# Mutating a nanobody against reactive intermediate/imine deaminase

Target, reactive intermediate/imine deaminase: MKKVVHTKNAPNPVGPYNQAIISGNFVFTAGQIALHPESGELEDNDIKKQTERVIKNIEAVLLAAGSDLAQVIKTTVFLKNMSDFSSMNEVYGKYFTIDPPARSAVEVSRLPKDVLVEIECIAVLKK

Starting binder, a nanobody (VHH): EVQLVESGGGLVQAGGSLRLSCAASGFTFKDYNMYWYRQAPGKQRVVVASINDTGYTQYSNSVKGRFTISRDNAKNTVYLQMNSLKPEDTAVYYCARKRYIGYGPVVHWGQGTQVTVSS

Predicted complex (target, then binder):
């Protein structure tokens, strides 16, 4: 069964997607970029600020799904520049501390709205 | 110089409670993630709780629901409230500051404080 997740505490979708989908015990989030929830404004062009905004948006979506950051099992990090890896990792490590998820990190040619970072995740539902 | 000094360990009976404290100095405490680790006799040192600079907390499955990590940035102190203690919680407990530099963590450890839980 497919269940749609929506919250005003994360950015509204700007296209034909949902913030997350629940199927079975799993939550699949859309990729998040550093938009502020209600205003829709883009965070400053700073990798650390953007990474934190992205993770906060993911957290909001996961909470609405009945999950949280501690239940994340896989992340995929898309970076505009791999030279930002260390700075992204510093912020990421504040939120994924104990039994951190599996992770892929890759450099891409371009991201939506020319952001520096996008992250998507798979989580399990809390019991 | 980074210094982390744990206190509050001791002998306690099963079902009891202890509160550990870790006084930090030599760095801007409020900007760093803080951790509690423990090392049981003959075992590897393992993480039990973490708290980031904004107060977000995580716990290992073995202590979740029983232990609470907290911080007081005005006192440069991180705490571990340990409730419903079990003999399996017997260990040396270490406060740690962990940061990622490049592709690996750099960890600063305290001296440790012994917690012994008797049956």
């Amino acid at each position: 069964m497919k269940k749609v997740v929506h919250t005003k505490n994360a950015p509204n979708p700007v296209g034909p997607y949902n913030q997350a989908i629940i199927s079975g015990n799993f939550v699949f989030t859309a990729g998040q970029i550093a938009l502020h929830p209600e205003s829709g404004e883009l965070e400053d062009n700073d990798i650390k600020k953007q990474t934190e905004r992205v993770i906060k948006n993911i957290e909001a979506v996961l909470l609405a799904a009945g999950s949280d950051l501690a239940q994340v099992i896989k992340t995929t990090v898309f970076l505009k520049n791999m030279s930002d890896f260390s700075s992204m990792n510093e912020v990421y490590g504040k939120y994924f501390t104990i039994d951190p998820p599996a992770r892929s990190a890759v450099e891409v040619s371009r991201l939506p709205k020319d952001v520096l970072v996008e992250i998507e995740c798979i989580a399990v539902l809390k019991k | 110089e980074v210094q982390l000094v744990e206190s509050g360990g001791g002998l306690v009976q099963a079902g009891g409670s202890l509160r550990l404290s870790c006084a930090a100095s030599g760095f801007t405490f409020k900007d760093y993630n803080m951790y509690w680790y423990r090392q049981a006799p003959g075992k590897q040192r393992v993480v039990v709780a973490s708290i980031n600079d904004t107060g977000y907390t995580q716990y290992s499955n073995s202590v979740k629901g029983r232990f609470t990590i907290s911080r007081d940035n005005a006192k440069n102190t991180v705490y571990l409230q340990m409730n419903s203690l079990k003999p399996e919680d017997t260990a040396v407990y270490y406060c740690a500051r962990k940061r990622y530099i490049g592709y690996g963590p750099v960890v600063h450890w305290g001296q440790g404080t012994q917690v012994t839980v008797s049956s």

The site on the target comprised helical residues E59, L69, M82, F85, S86, N89, E90, G93, K94 and Y95, and loop residues F96, T97 and I98. Numbering ran sequentially along each chain, without an antibody scheme.

The structures and binding changes described here were computational predictions, not laboratory observations. In each round, a script mutated the best binder so far, called the parent sequence.

## Round 1

The mutations were Y to Q at position 35, Y to M at position 56 and Q to M at position 58. Y35, in CDR1, had rested against target T97. In CDR2, Y56 had touched target L69 and Y95, while Q58 hydrogen-bonded to target T97 and the backbone of Y95 and I98.

The variant ranked level with the parent sequence and was not kept. Q35 made no lasting contact, M56 retained both partners, and M58 lay against target L69, A70 and I98. Methionine's nonpolar packing may have offset the lost hydrogen bonds.

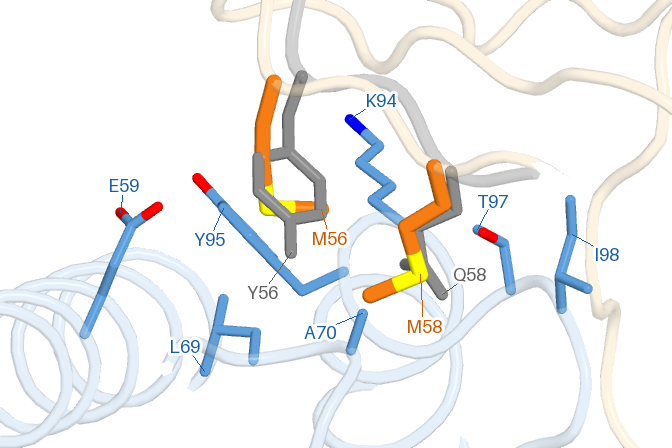
Q to M at position 58 and Y to M at position 56 (old side chains gray, new orange), with target L69, Y95 and I98 in blue. Throughout, dashed lines are the polar contacts of just the one model drawn; the text goes by what most predictions agree on, which may be fewer bonds.

## Round 2

This round combined N to Y at position 33, N to D at position 52 and Q to L at position 58. All three original amides had hydrogen-bonded to the target backbone: N33 at G93, N52 at K94, and Q58 at Y95 and I98.

The design scored far below the parent sequence and could not be placed reliably on the target. One possible reason was that aspartate, unlike asparagine, cannot donate a side-chain hydrogen bond to a backbone carbonyl.

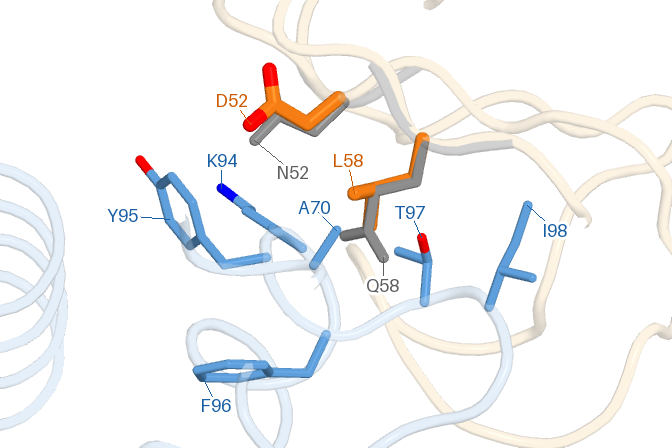
Q to L at position 58 and N to D at position 52, overlaid on the parent's pose near target K94, Y95 and I98.

## Round 3

S to Y at position 50 came with G to Q at position 102. S50 had hydrogen-bonded to target T97 and nestled against T97 and I98. G102, in CDR3, had grazed target S86 and N89.

The pair ranked far worse, leaving the binding geometry uncertain. A tyrosine ring was perhaps too large for the space serine had occupied.

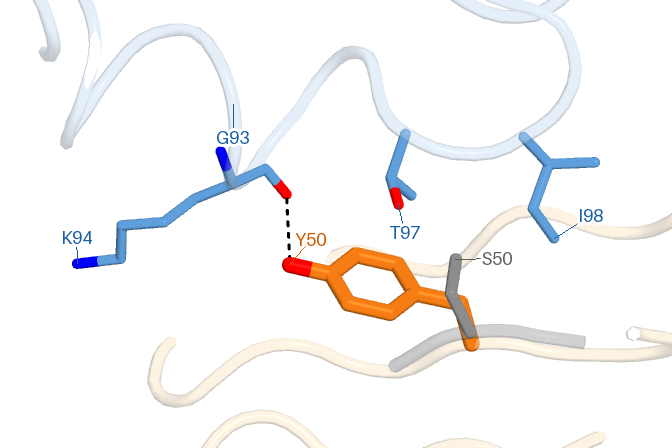
S to Y at position 50, beside target T97 and I98.

## Round 4

Next came N to F at position 52 and Y to N at position 59. N52 had lain against target K94 and bonded to its backbone, whereas Y59 only brushed target I98.

The variant scored far below the parent sequence, and no dependable complex emerged. Phenylalanine adds bulk and cannot replace the amide's hydrogen bond, which plausibly contributed.

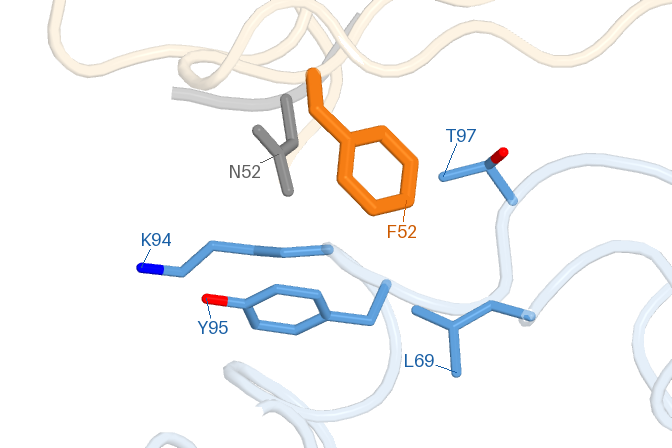
N to F at position 52, near target K94 and Y95.

## Round 5

The mutations were N to V at position 33 and Y to F at position 103. N33 had bonded to the backbone of target G93 and touched K94, while Y103 had met target F85.

This design ranked better and became the parent sequence. V33 packed against target K94 without the hydrogen bond, and F103 had no persistent partner. Valine may have suited the hydrocarbon stem of lysine, but neither mutation was tested alone.

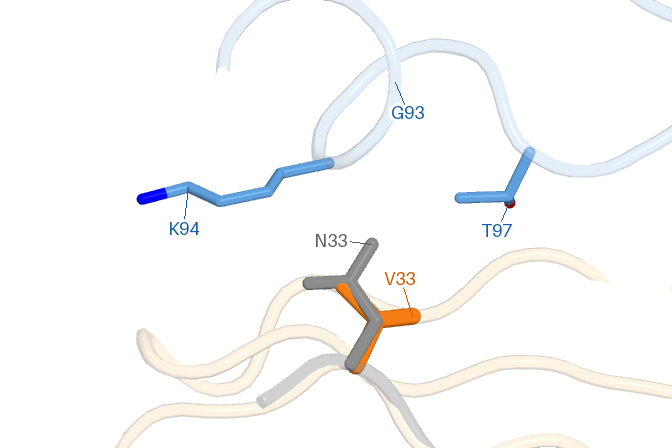
N to V at position 33, with target G93, K94 and T97.

## Round 6

Three aromatic residues changed: Y to R at position 35, Y to E at position 100 and F to L at position 103. Y35 had touched target T97, Y100 had touched target G93, and F103 had lacked a regular contact.

The result ranked far worse, with no trustworthy pose. Replacing two packing rings with charges was a likely cost, and target E90 might have repelled the new glutamate.

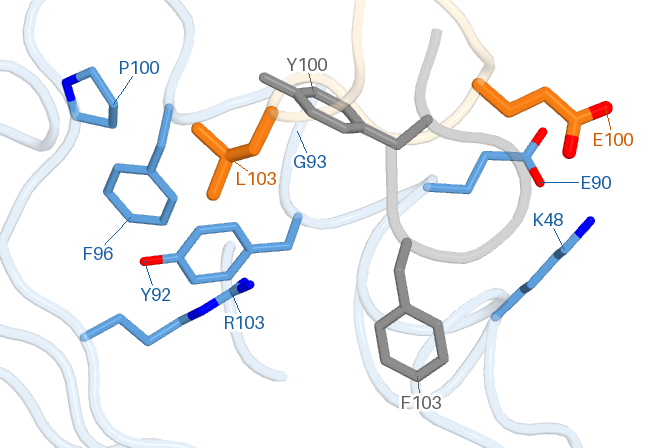
Y to E at position 100 and F to L at position 103, superimposed on the parent's pose near target E90, Y92 and G93.

## Round 7

S to Y at position 50 was combined with D to P at position 53 and Y to A at position 59. S50 had hydrogen-bonded to target T97, D53 had formed a salt bridge with target K94, and Y59 had skimmed target I98.

The combination scored far below the parent sequence, and its placement was unresolved. Crowding at position 50 was again plausible, while proline removed a charge and may have distorted CDR2.

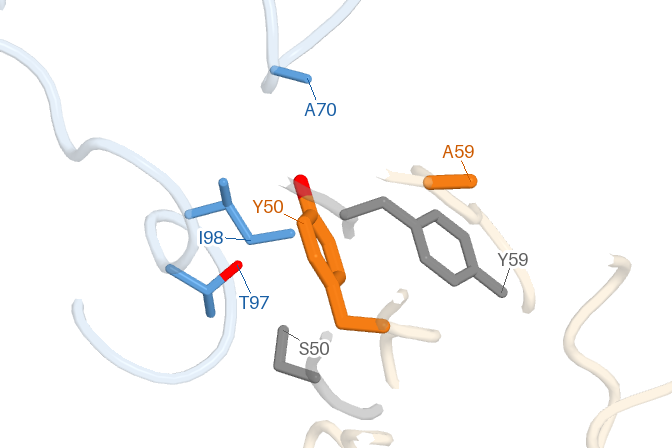
S to Y at position 50 and Y to A at position 59, near target A70, T97 and I98.

## Round 8

This round introduced T to P at position 57 and V to M at position 107. Neither original residue had consistently reached the target.

The ranking was essentially unchanged, so the parent sequence stayed. The replacements made no lasting contacts either, which probably explained the tolerance.

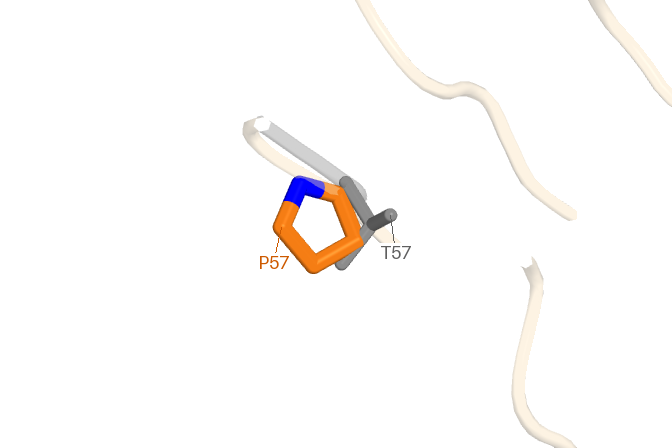
T to P at position 57, with no target residue near enough to draw.

## Round 9

Y to R at position 56 accompanied T to P at position 57. Y56 had leaned on target L69 and hydrogen-bonded to the backbone of target A70. T57 had no stable partner.

The variant scored about level with the parent sequence, which was retained. R56 formed a salt bridge with target E59 and lay against Y95, while P57 stayed uninvolved. The new interactions seemingly balanced those given up.

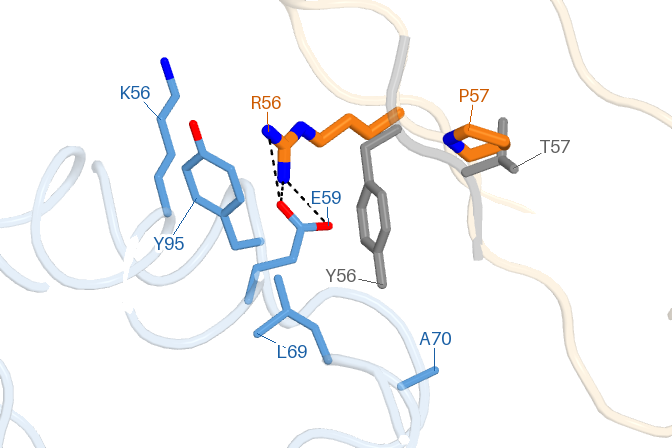
Y to R at position 56 and T to P at position 57, with target E59, L69 and Y95.

## Round 10

The mutations were Y to K at position 59 and G to T at position 102. The old residues had made only glancing contact, with target I98 and S86 respectively.

This design ranked worse. K59 still grazed target I98, while T102 bonded to the backbone of target E90 and touched G93 and K94. Elsewhere, binder R99 lost its salt bridge to target E90, and binder S50 and Y100 stopped packing against target T97 and G93. Accommodating threonine may have shifted the binder at the expense of existing contacts.

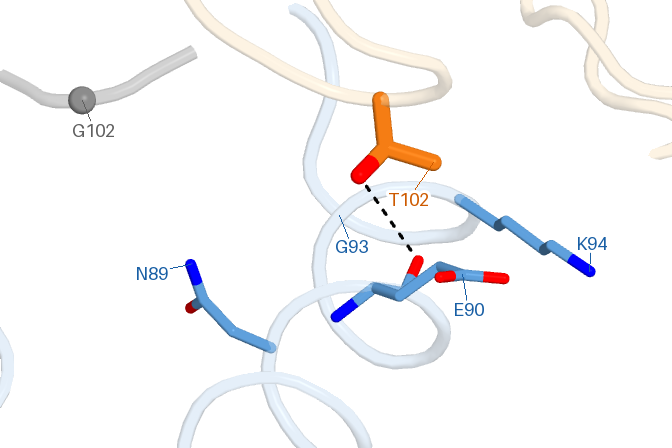
G to T at position 102 near target E90, G93 and K94, with the old binder overlaid on the new pose.

## Round 11

Y to R at position 56 was joined by R to K at position 99 and P to E at position 105. Y56 had contacted target L69 and A70, R99 had paired with target E90, and P105 had no regular partner.

Scoring above the parent sequence, the variant replaced it. R56 formed a salt bridge with target E59 and touched Y95, while K99 and E105 made no sustained contact. Binder Y100 moved from target G93 to N89, and binder F103 gained target M82. Since R56 had brought no gain in round 9, the CDR3 mutations may have helped indirectly by repositioning these rings.

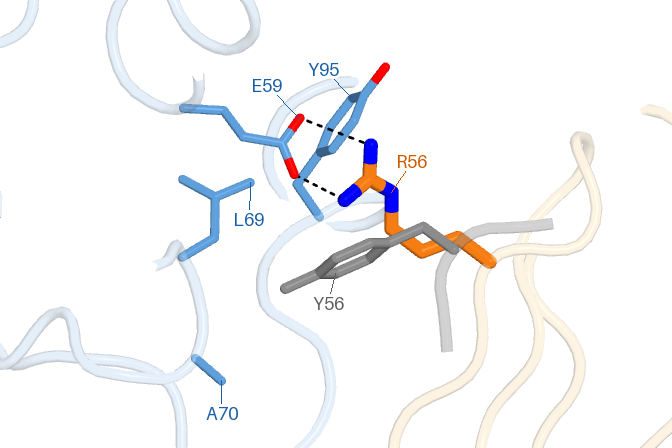
Y to R at position 56, among target E59, L69, A70 and Y95.

## Round 12

Two reversions, R to Y at position 56 and E to P at position 105, came with T to A at position 57. Of the old residues, only R56 had steadily engaged the target, at E59 and Y95.

The design ranked far worse. Y56 touched target L69, A57 and P105 found no partners, and binder Y100 and F103 lost target N89 and M82. Losing both the salt bridge and the CDR3 packing probably mattered.

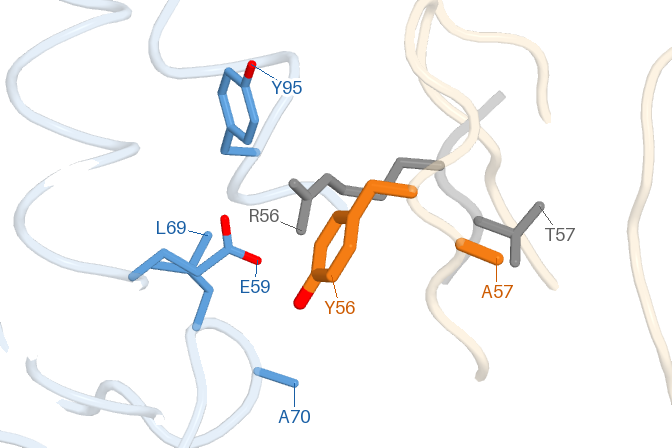
R to Y at position 56 and T to A at position 57, near target E59, L69 and Y95.

## Round 13

This round paired S to W at position 50 with Q to Y at position 58. Both old residues had hydrogen-bonded to target T97 and touched I98, and Q58 had also bonded to the target backbone.

The pair scored far below the parent sequence and yielded no convincing complex. Two large rings likely overfilled the space beside the target loop.

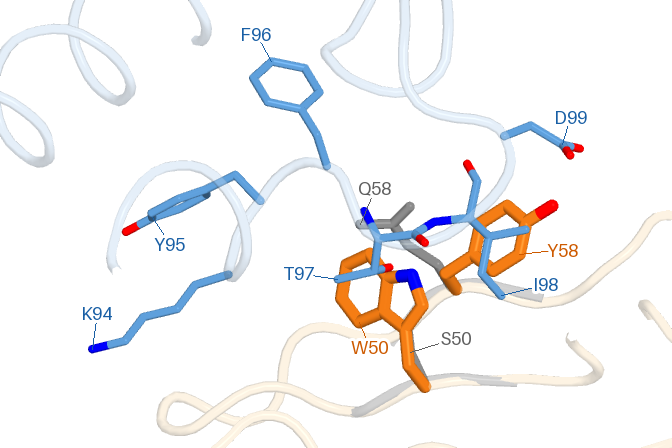
Q to Y at position 58 and S to W at position 50, laid over the parent's pose near target T97 and I98.

## Round 14

The mutations were K to S at position 30, K to I at position 98 and V to I at position 106. None of these binder residues had maintained a target contact.

The variant ranked about the same and was not carried forward. Its new side chains also stayed out of the interface, suggesting little direct role for these positions.

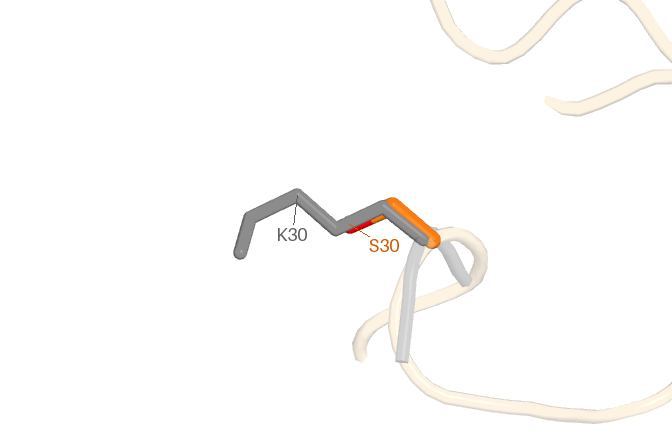
K to S at position 30, with no target residue within drawing range.

## Round 15

N to Y at position 52, Q to Y at position 58 and G to P at position 102 were made together. N52 and Q58 had bonded to the target backbone, while G102 lightly touched target F85 and S86.

The result ranked far worse, without a reliable docking arrangement. Exchanging both amides for rings may have disrupted those bonds, although proline could also have reshaped CDR3.

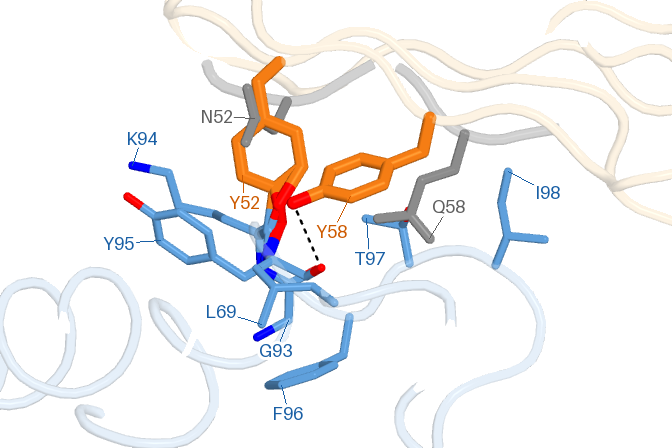
Q to Y at position 58 and N to Y at position 52, beside target K94, Y95, T97 and I98.

## Round 16

S to T at position 50 accompanied Y to D at position 100. S50 had engaged target T97 and I98, and Y100 had lain across target N89 and E90.

This variant scored far below the parent sequence. T50 preserved serine's contacts, and D100 touched and hydrogen-bonded to target N89 but no longer packed against E90. Binder Y35 also lost target T97. An acid near E90 was plausibly unfavorable, though threonine's extra methyl might have disturbed Y35.

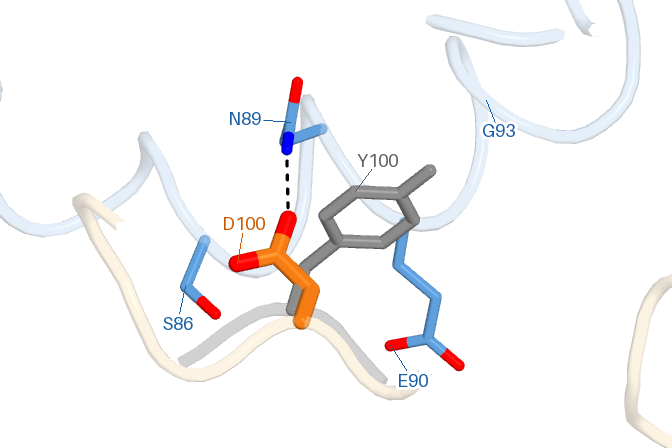
Y to D at position 100, with target S86, N89, E90 and G93.

## Round 17

Two starting residues returned through V to N at position 33 and R to Y at position 56. V33 had packed against target K94 and T97, while R56 had paired with target E59 and touched Y95.

The design ranked far worse. N33 regained its bond to target G93 and Y56 touched target Y95, but the salt bridge disappeared, as did binder Q58's bond to the backbone of target I98. This suggested that V33, R56 or both supported the interface.

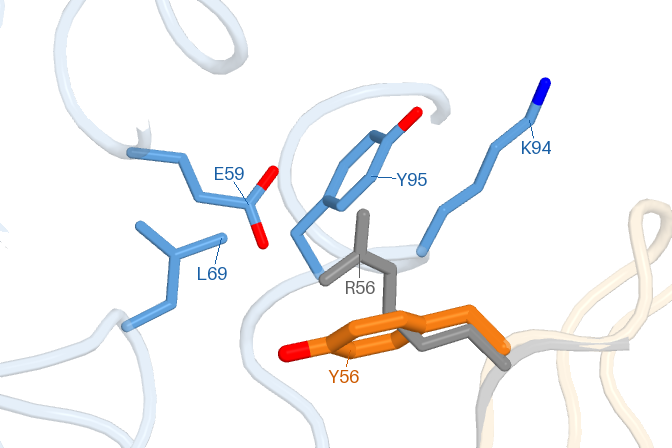
R to Y at position 56, near target E59, L69, K94 and Y95.

## The resulting design

The best design came from round 11: EVQLVESGGGLVQAGGSLRLSCAASGFTFKDYVMYWYRQAPGKQRVVVASINDTGRTQYSNSVKGRFTISRDNAKNTVYLQMNSLKPEDTAVYYCARKKYIGFGEVVHWGQGTQVTVSS

It carried V33 and F103 from round 5, plus R56, K99 and E105. It ranked far better than the starting nanobody, and its interface was predicted with confidence.

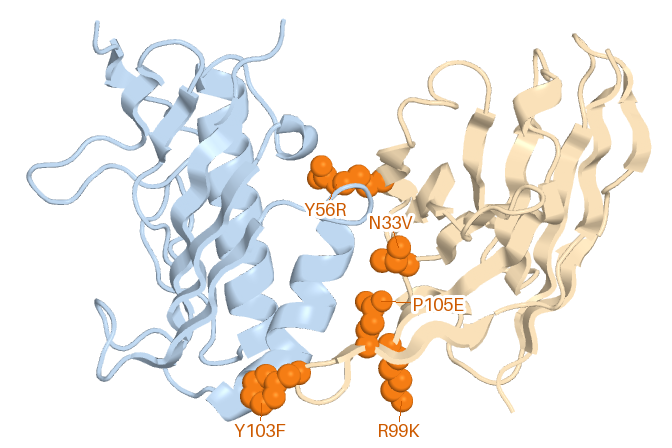
The whole final complex, with the target pale blue, the binder pale orange and side chains that differ from the start as orange spheres.

## What the predictions favored

At the center of the interface, the predictions favored compact polar binder residues: S50 bonding to target T97, N52 to the backbone of target K94, and Q58 to target T97 and the nearby backbone. Flexible methionine was tolerated at position 58 in one combination. Target K94 was met by both nonpolar V33 and acidic D53, while binder Y35 and framework V47 covered target T97 and I98.

At the edges, the preferred design had arginine at position 56, facing target E59, although its predicted benefit depended on the accompanying mutations. It also had aromatic CDR3 residues, with Y100 over target N89 and E90 and F103 against target M82 and F85.

The predictions disfavored variants with rings at binder positions 50, 52 or 58, an acid at position 100, or any tested replacement for G102. Those mutations always came with others, so their individual costs remained inferences.